# Designing a minibinder against a cupin domain-containing protein

The target is a cupin domain-containing protein: MATGFSIVDPEEIPKEQFDTCETMVRKLTEPLGAIELRVNQVLVDPGEVTTPHTHEGQEEVFVAMTDGQISIDGEVHDVPEGGVVRVHPDTVRNLCNHTGDTHVWFAFGAPPVGSVDDFGAYVLSDEEA

The starting binder is: YRLIIRRLGPFFTEEMKKVFRELARAFREGKRVSLEYKLELIQEFEDLAEKHGVKIETELIEL

A model of the two together, with the target as the first chain:
């Protein structure tokens, strides 16, 4: 249990698939011992999309560690490396990659997930905008 | 159609994840995949949730 501070190298944390898509994530919250924040590193390979979804009450911030692409309410936005995106809990979002290079993000959420039953909704549409 | 799925209980089982991924892919394909197939996947997902005690809510909305 970390008190005061902790330092984690994401390369030492195993990659896992998200529950709902093939995109890989390194879950950093537990290794850091974070108590008020959720912290993830997301690696989006060419052609991948994460599942469109909301969060119930969790605000998210994404930091582009490479050039990245994020869909907000079905509209894709290019985010140059170093760009920062804040997303309201109720806004439908997902990460995507229509380029030839892997996109890397850090994603932060507050308040943390896991203390309540409701994580928001997955939103699937069969009508492309 | 828009399908809204809320996970209210324990995390999805591996069987549920597999079906969810196919469901997500089926919706992403739009009209290339029949509504009947999408409905079968929704039912399969709901059946698995019930079988494993995972609480979910689903809502299918015609746009």
């Amino acid at each position: 249990m970390a008190t005061g501070f902790s330092i984690v190298d994401p390369e030492e944390i195993p990659k896992e698939q998200f529950d709902t898509c093939e995109t890989m994530v390194r879950k950093l919250t537990e290794p850091l011992g974070a108590i008020e924040l959720r912290v993830n590193q997301v690696l989006v390979d060419p052609g991948e999309v994460t599942t469109p979804h909301t969060h119930e009450g969790q605000e998210e911030v994404f930091v582009a560690m490479t050039d990245g692409q994020i869909s907000i309410d079905g509209e894709v936005h290019d985010v140059p490396e170093g760009g920062v995106v804040r997303v309201h809990p109720d806004t439908v979002r997902n990460l995507c990659n229509h380029t030839g290079d892997t996109h890397v993000w850090f994603a932060f959420g507050a308040p943390p997930v896991g203390s309540v039953d409701d994580f928001g909704a997955y939103v699937l549409s069969d009508e492309e905008a | 159609y828009r399908l809204i799925i809320r996970r209210l209980g324990p995390f999805f089982t591996e069987e549920m994840k597999k079906v969810f991924r196919e469901l997500a892919r089926a919706f992403r394909e739009g009209k290339r995949v029949s509504l009947e197939y999408k409905l079968e996947l929704i039912q399969e997902f709901e059946d698995l949730a019930e079988k494993h005690g995972v609480k979910i809510e689903t809502e299918l909305i015609e746009l």

Every structure and outcome discussed here is predicted by computation, and none is measured.

## Design 1

What happens with R7H, L8P and G9N in the binder's first strand?

Result: The prediction is level with the starting design, which remains the reference, our best design so far. H7 trades arginine's salt bridge to target D19 for packing against target Y122, and binder L23 now meets target L124. Positions 8 and 9 hold no lasting contact before or after. The gains may offset the loss.

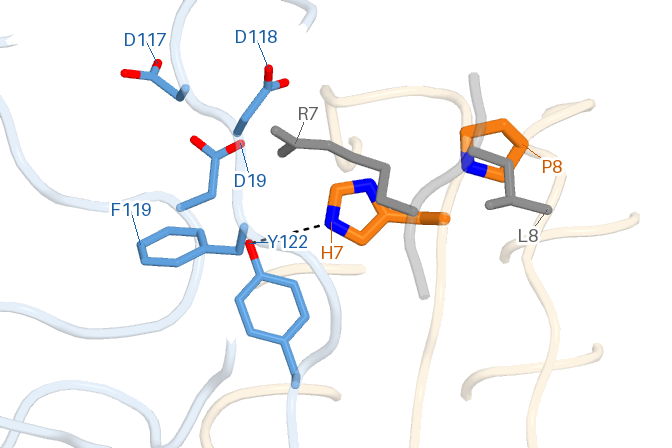
R7H and L8P near target D19 and Y122, with old side chains gray, new ones orange and target residues blue. Only one of the repeated predictions is pictured each time, with dashes for its possible hydrogen bonds; a bond that most other predictions lack is treated as absent in the text.

## Design 2

What does F20Y, one added hydroxyl in the first helix, do?

Result: It is predicted to weaken binding. F20 nestles against target T20, T51 and Y122, whereas the mutant cannot be placed reliably on the target. Burying a hydroxyl without a hydrogen-bond partner is costly, which is one possible cause.

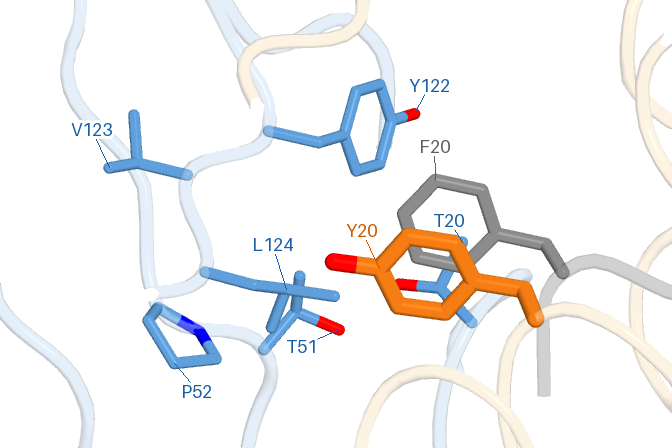
F20Y beside target T20, T51 and Y122.

## Design 3

How does A24E, one turn along that helix, fare?

Result: It underperforms in silico. A24 rests against target L124, and with glutamate the binding arrangement becomes uncertain. A longer, charged side chain probably fits poorly against the nonpolar leucine.

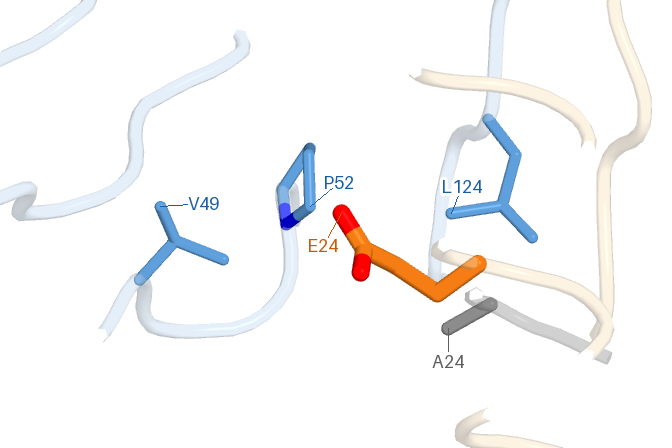
A24E near target V49, P52 and L124.

## Design 4

What if L3F and R6W put aromatic rings on the first strand?

Result: The score hardly distinguishes this design from the reference, which stays. F3 keeps leucine's backbone hydrogen bond and packing with target L124. W6 still touches target A121 but loses the salt bridge to target E56. New packing may compensate: binder I5 against target Y122 and L124, and binder L23 against that same leucine.

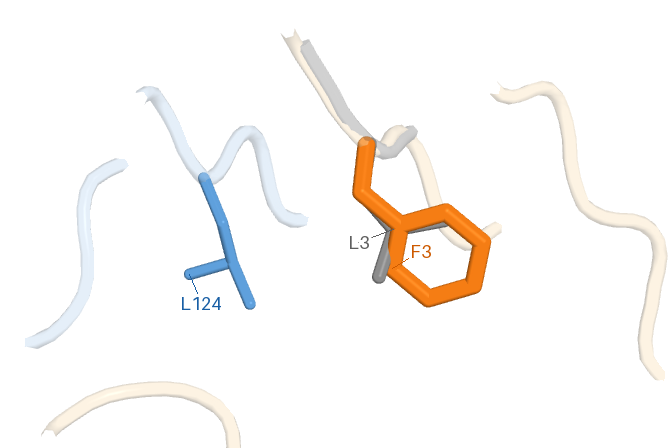
L3F beside target L124.

## Design 5

What follows from R7E in the strand, with F11P and L63V in loops?

Result: Predicted binding is about the same, so the reference stands. E7 replaces the salt bridge to target D19 with a nearby like charge, perhaps balanced by its new hydrogen bond to target Y122. Position 11 still lacks a stable contact, V63 retains packing with target E127, and binder R21 stops packing against target T20.

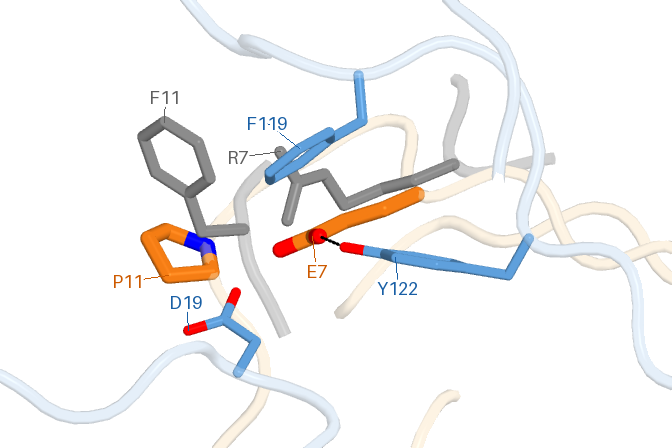
R7E and F11P near target D19, F119 and Y122.

## Design 6

Does F11K, in the loop after the strand, make a difference?

Result: It comes out ahead in the prediction and becomes the reference. Neither phenylalanine nor lysine engages the target consistently, so the contacts do not explain the gain. A positive charge might suit the acidic target surface nearby.

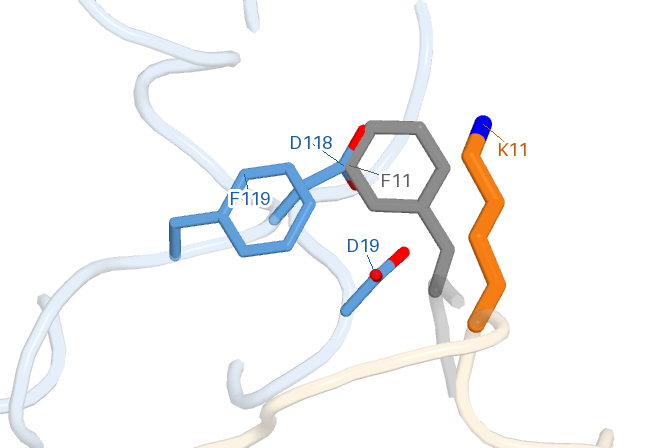
F11K with target D19, D118 and F119.

## Design 7

What about Y1R at the N-terminus, together with R7H in the strand?

Result: The design ties in silico, and neither mutation is kept. R1 preserves the backbone hydrogen bonds to target D126 and adds one to target E127. R7, which in this reference pairs with target D118, gives way to a histidine that packs against target F119 and bonds through its backbone to target G120. The exchange appears roughly even.

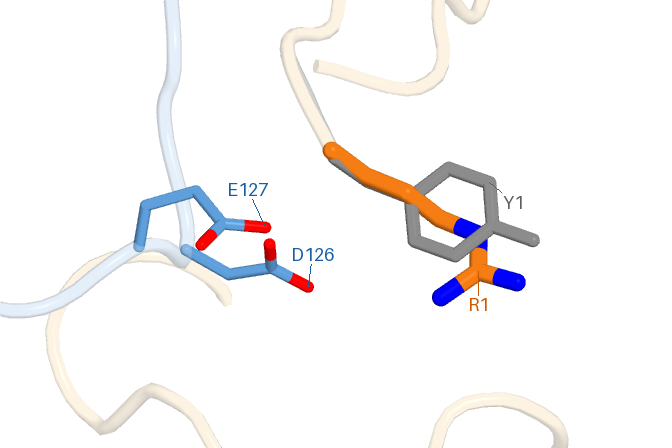
Y1R beside target D126 and E127.

## Design 8

How does the binder respond to R6F in the strand, plus F27I and R28D in the first helix?

Result: It is far inferior by the score. In the reference, R6 contacts target E56 and A121, F27 lies along target L124, S125 and D126, and R28 leans on target V49. The mutant yields no trustworthy complex. Losing two positive charges and adding a negative one may hurt against an acidic target, as may losing the ring at 27, but no mutation is isolated.

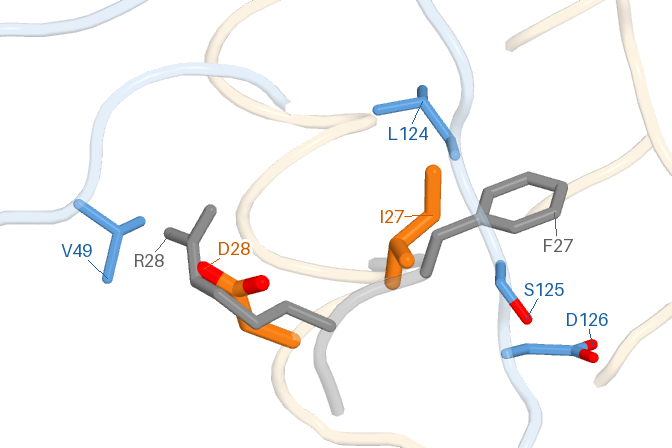
F27I and R28D, overlaid on the reference's pose, near target V49, L124, S125 and D126.

## Design 9

What does L3M, a more flexible side chain on the strand, change?

Result: The prediction barely moves, and L3 stays. Methionine keeps the backbone hydrogen bond to target L124 but loses the packing, while binder L23 gains contact with that residue. Together with design 4, this suggests that position 3 accepts several hydrophobic side chains.

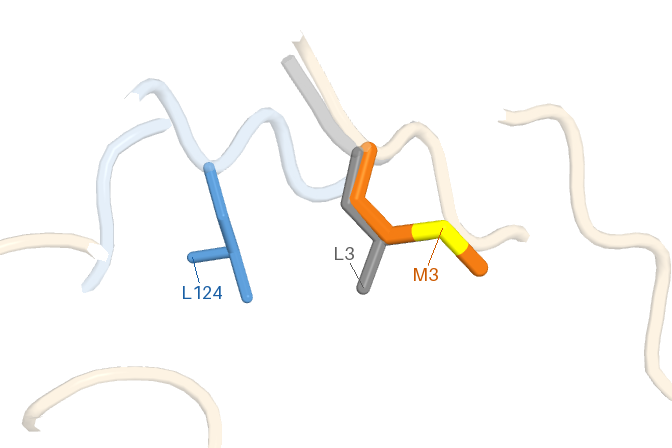
L3M beside target L124.

## Design 10

What if terminal Y1A, strand R7K and helical F20Y come together?

Result: The combination comes out behind in the prediction. A1 keeps its backbone bonds to target D126, and K7 moves the salt bridge from target D118 to D19. Y20 retains target T20 but exchanges target T51 and Y122 for L124.

Binder I5 and F12 gain contacts, yet binder K17 loses its salt bridge to target D19, and binder R21 lets go of target F18 and T20. Design 2 makes F20Y a plausible culprit, though the other mutations may contribute.

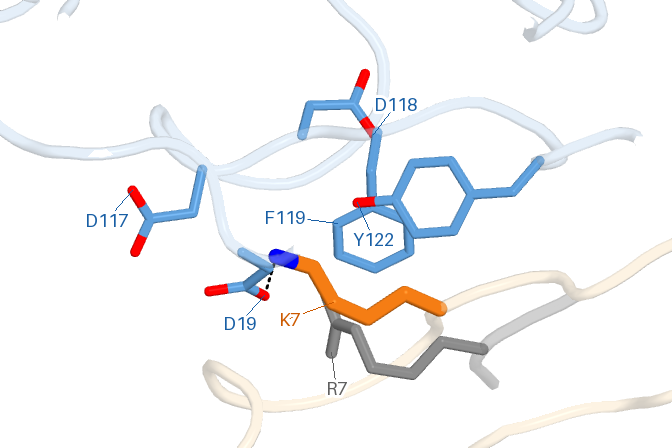
R7K near target D19, D118 and Y122.

## Design 11

Where do the neighbouring strand mutations I5W and R6H take us?

Result: They are predicted to weaken binding greatly. W5 maintains the backbone bond to target Y122. H6 keeps target A121 but loses the salt bridge to target E56, while binder R7 gains one to target D19. Design 4 gives up the same bridge without a net penalty, so the bulky tryptophan is a suspect, although the contacts leave the cause unclear.

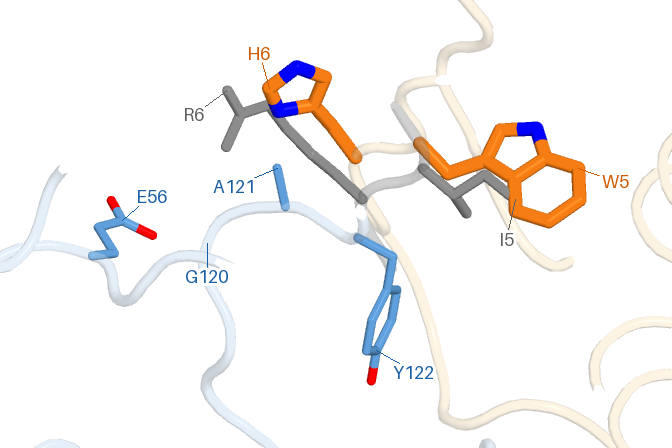
I5W and R6H near target E56, A121 and Y122.

## Design 12

What is the effect of R7L in the strand and K11P in the following loop?

Result: The pair is superior by the score and forms the new reference. L7 gives up the salt bridge to target D118, and neither new residue holds a persistent contact, so the interface offers no direct explanation. Proline might stiffen the loop, but it also appears in the neutral design 5, and the credit belongs to the pair.

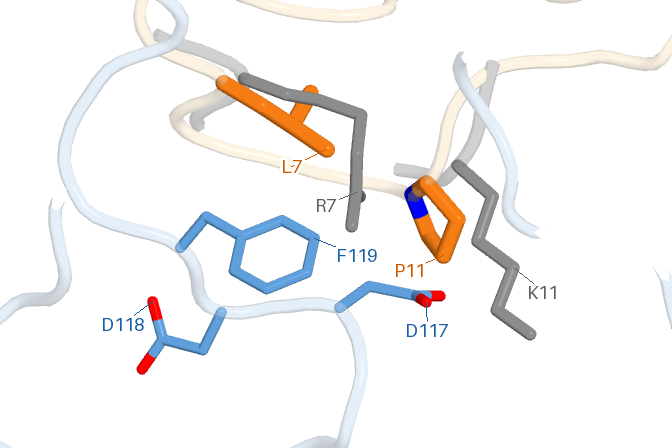
R7L and K11P with target D117, D118 and F119.

## Design 13

How does a larger ring in the first helix, F20W, compare?

Result: It underperforms badly in silico. W20 keeps phenylalanine's partners, reaches target L124 and hydrogen-bonds to the backbone of target T20. However, binder R21 loses its bonds to the target backbone at F18 and D19, along with its packing against target T20. The larger ring seems to gain contacts at its neighbour's expense.

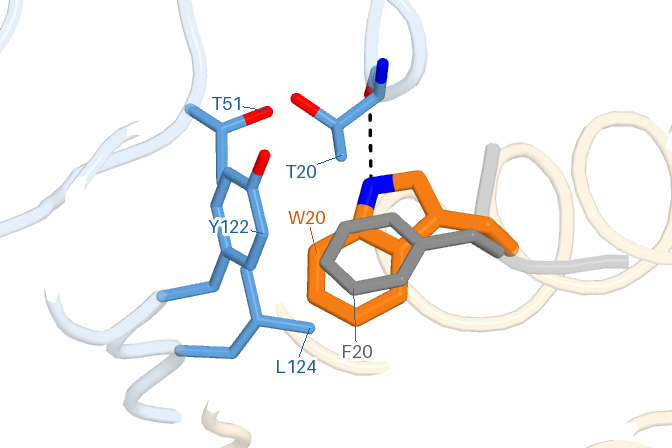
F20W among target T20, T51, Y122 and L124.

## Design 14

And K17Y, earlier in the same helix?

Result: This design falls far behind in the prediction. Tyrosine packs against target D19 and T20 but cannot reproduce lysine's salt bridge to the aspartate. Binder R21 also loses hydrogen bonds to target Q17 and F18, and binder F12 leaves target T20. The charge pair probably helps position this whole target loop.

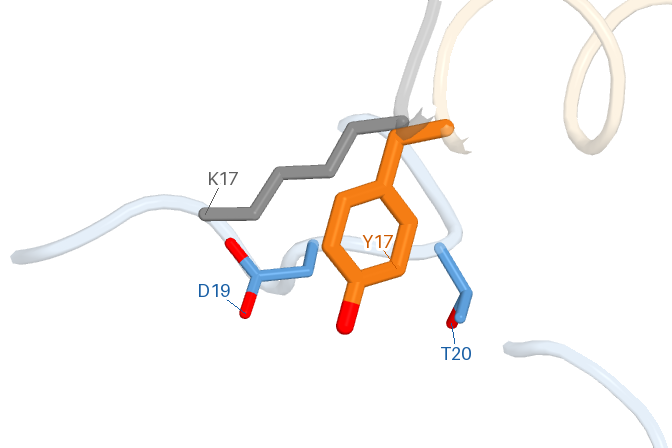
K17Y beside target D19 and T20.

## Design 15

Does moving a side-chain branch on the strand, with I4L, matter?

Result: The two designs are comparable by the score, so I4 is retained. Isoleucine only grazes target A121 and Y122, whereas leucine packs against target V123. Binder R6 and L23 also pick up target G120 and L124, respectively. Extra contacts need not improve a prediction.

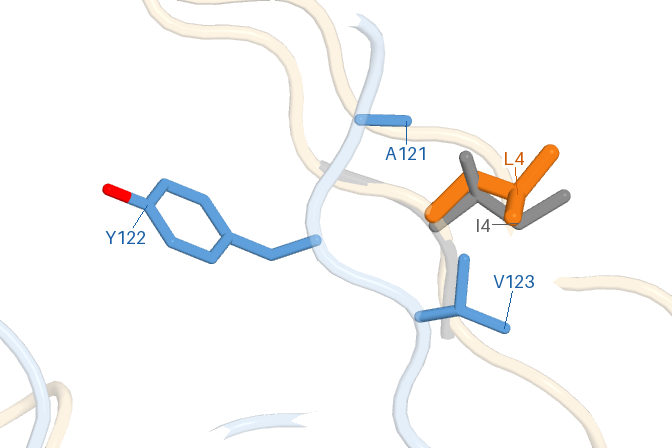
I4L near target A121, Y122 and V123.

## Design 16

What comes of three loop mutations, Y1R, F12I and L63V?

Result: Together they are predicted to strengthen binding, and all enter the reference. R1 keeps the backbone bonds to target D126 and E127, and V63 still touches the latter. Position 12 shifts from target T20 and Y122 to D19, while binder L7 settles against target Y122 and binder R2 leaves target V123. Repacking or the added positive charge near the target's acidic tail may help, but their effects are not separated.

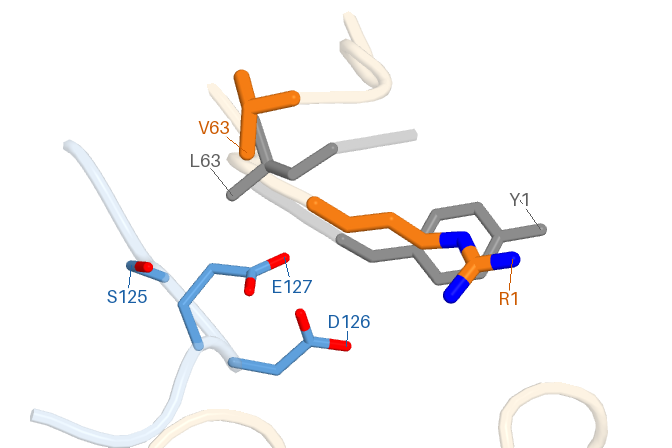
Y1R and L63V near target S125, D126 and E127.

## Design 17

What happens with strand L7P, the loop reversion I12F, and L35F in the second helix?

Result: The design is inferior by the score. P7 touches target Y122 as leucine does, F12 moves from target D19 back to Y122, and position 35, previously without a regular partner, just brushes target D126. Proline may distort the strand, but these contacts do not settle the cause.

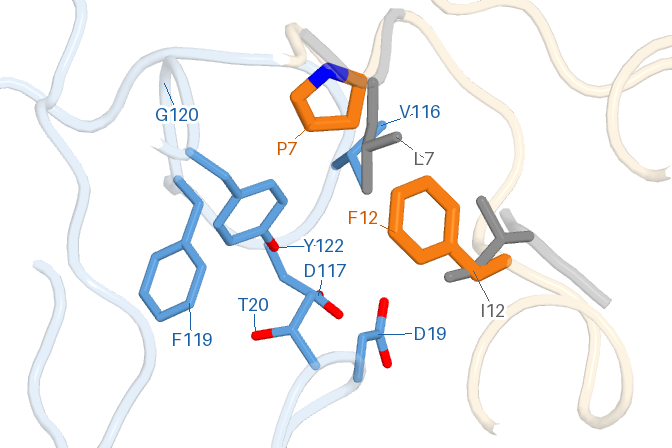
L7P and I12F near target D19, T20 and Y122.

## Design 18

How do L7N in the strand and R21Y in the first helix fare?

Result: Binding is predicted to weaken sharply, and the reference holds. N7 leaves target Y122 and only skims target S115 and V116. Y21 packs against target T20, C21 and E22 and bonds to the cysteine's backbone, but arginine's hydrogen bonds to target Q17, F18 and D19 disappear. Binder R2 regains target V123. The lost hydrogen bonds are a likely cause, though L7N may share the blame.

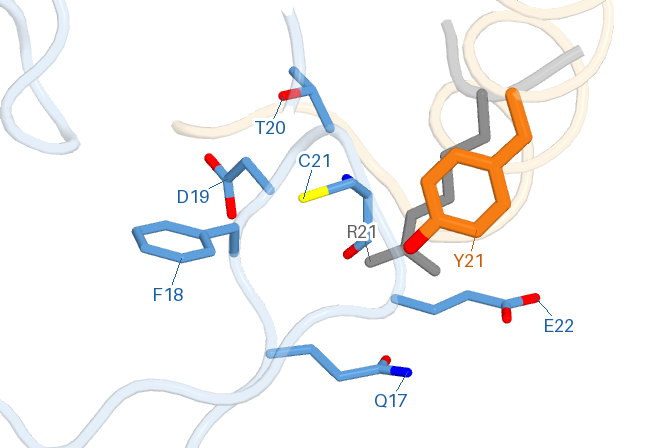
R21Y beside the target loop from Q17 to E22.

## What the target wants from a binder

The best overall is design 16, which far outperforms the start in silico and has a confidently predicted interface. Relative to the start, it carries Y1R, R7L, F11P, F12I and L63V.

Its sequence is: RRLIIRLLGPPITEEMKKVFRELARAFREGKRVSLEYKLELIQEFEDLAEKHGVKIETELIEV

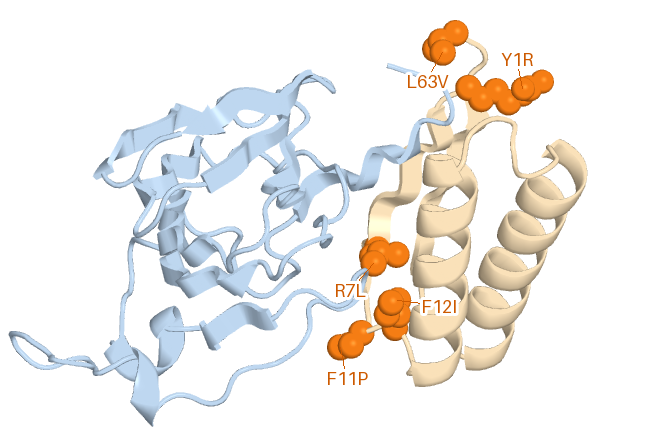
The final complex, with the target pale blue, the binder pale orange and side chains that differ from the start as orange spheres.

The predictions favor a binder whose positions 1, 3 and 5 pair backbone to backbone with target D126, L124 and Y122. Side chains can vary at 1, and hydrophobic alternatives are tolerated at 3 and 4. Leucine at 7 with proline at 11 is favored, as is the combination of R1, I12 and V63.

The binder's first helix looks more demanding. The predictions favor a positive K17 for target D19, phenylalanine at 20 against target T20, T51 and Y122, and a small A24 against target L124. They also favor keeping R21 hydrogen-bonded to the target loop from Q17 to D19, an interaction eroded in several poorer designs.

They argue against a hydroxyl or larger ring at 20, tyrosine at 17 and glutamate at 24. The evidence against I5W with R6H, R6F with F27I and R28D, L7P with I12F and L35F, and L7N with R21Y applies to each set as a whole.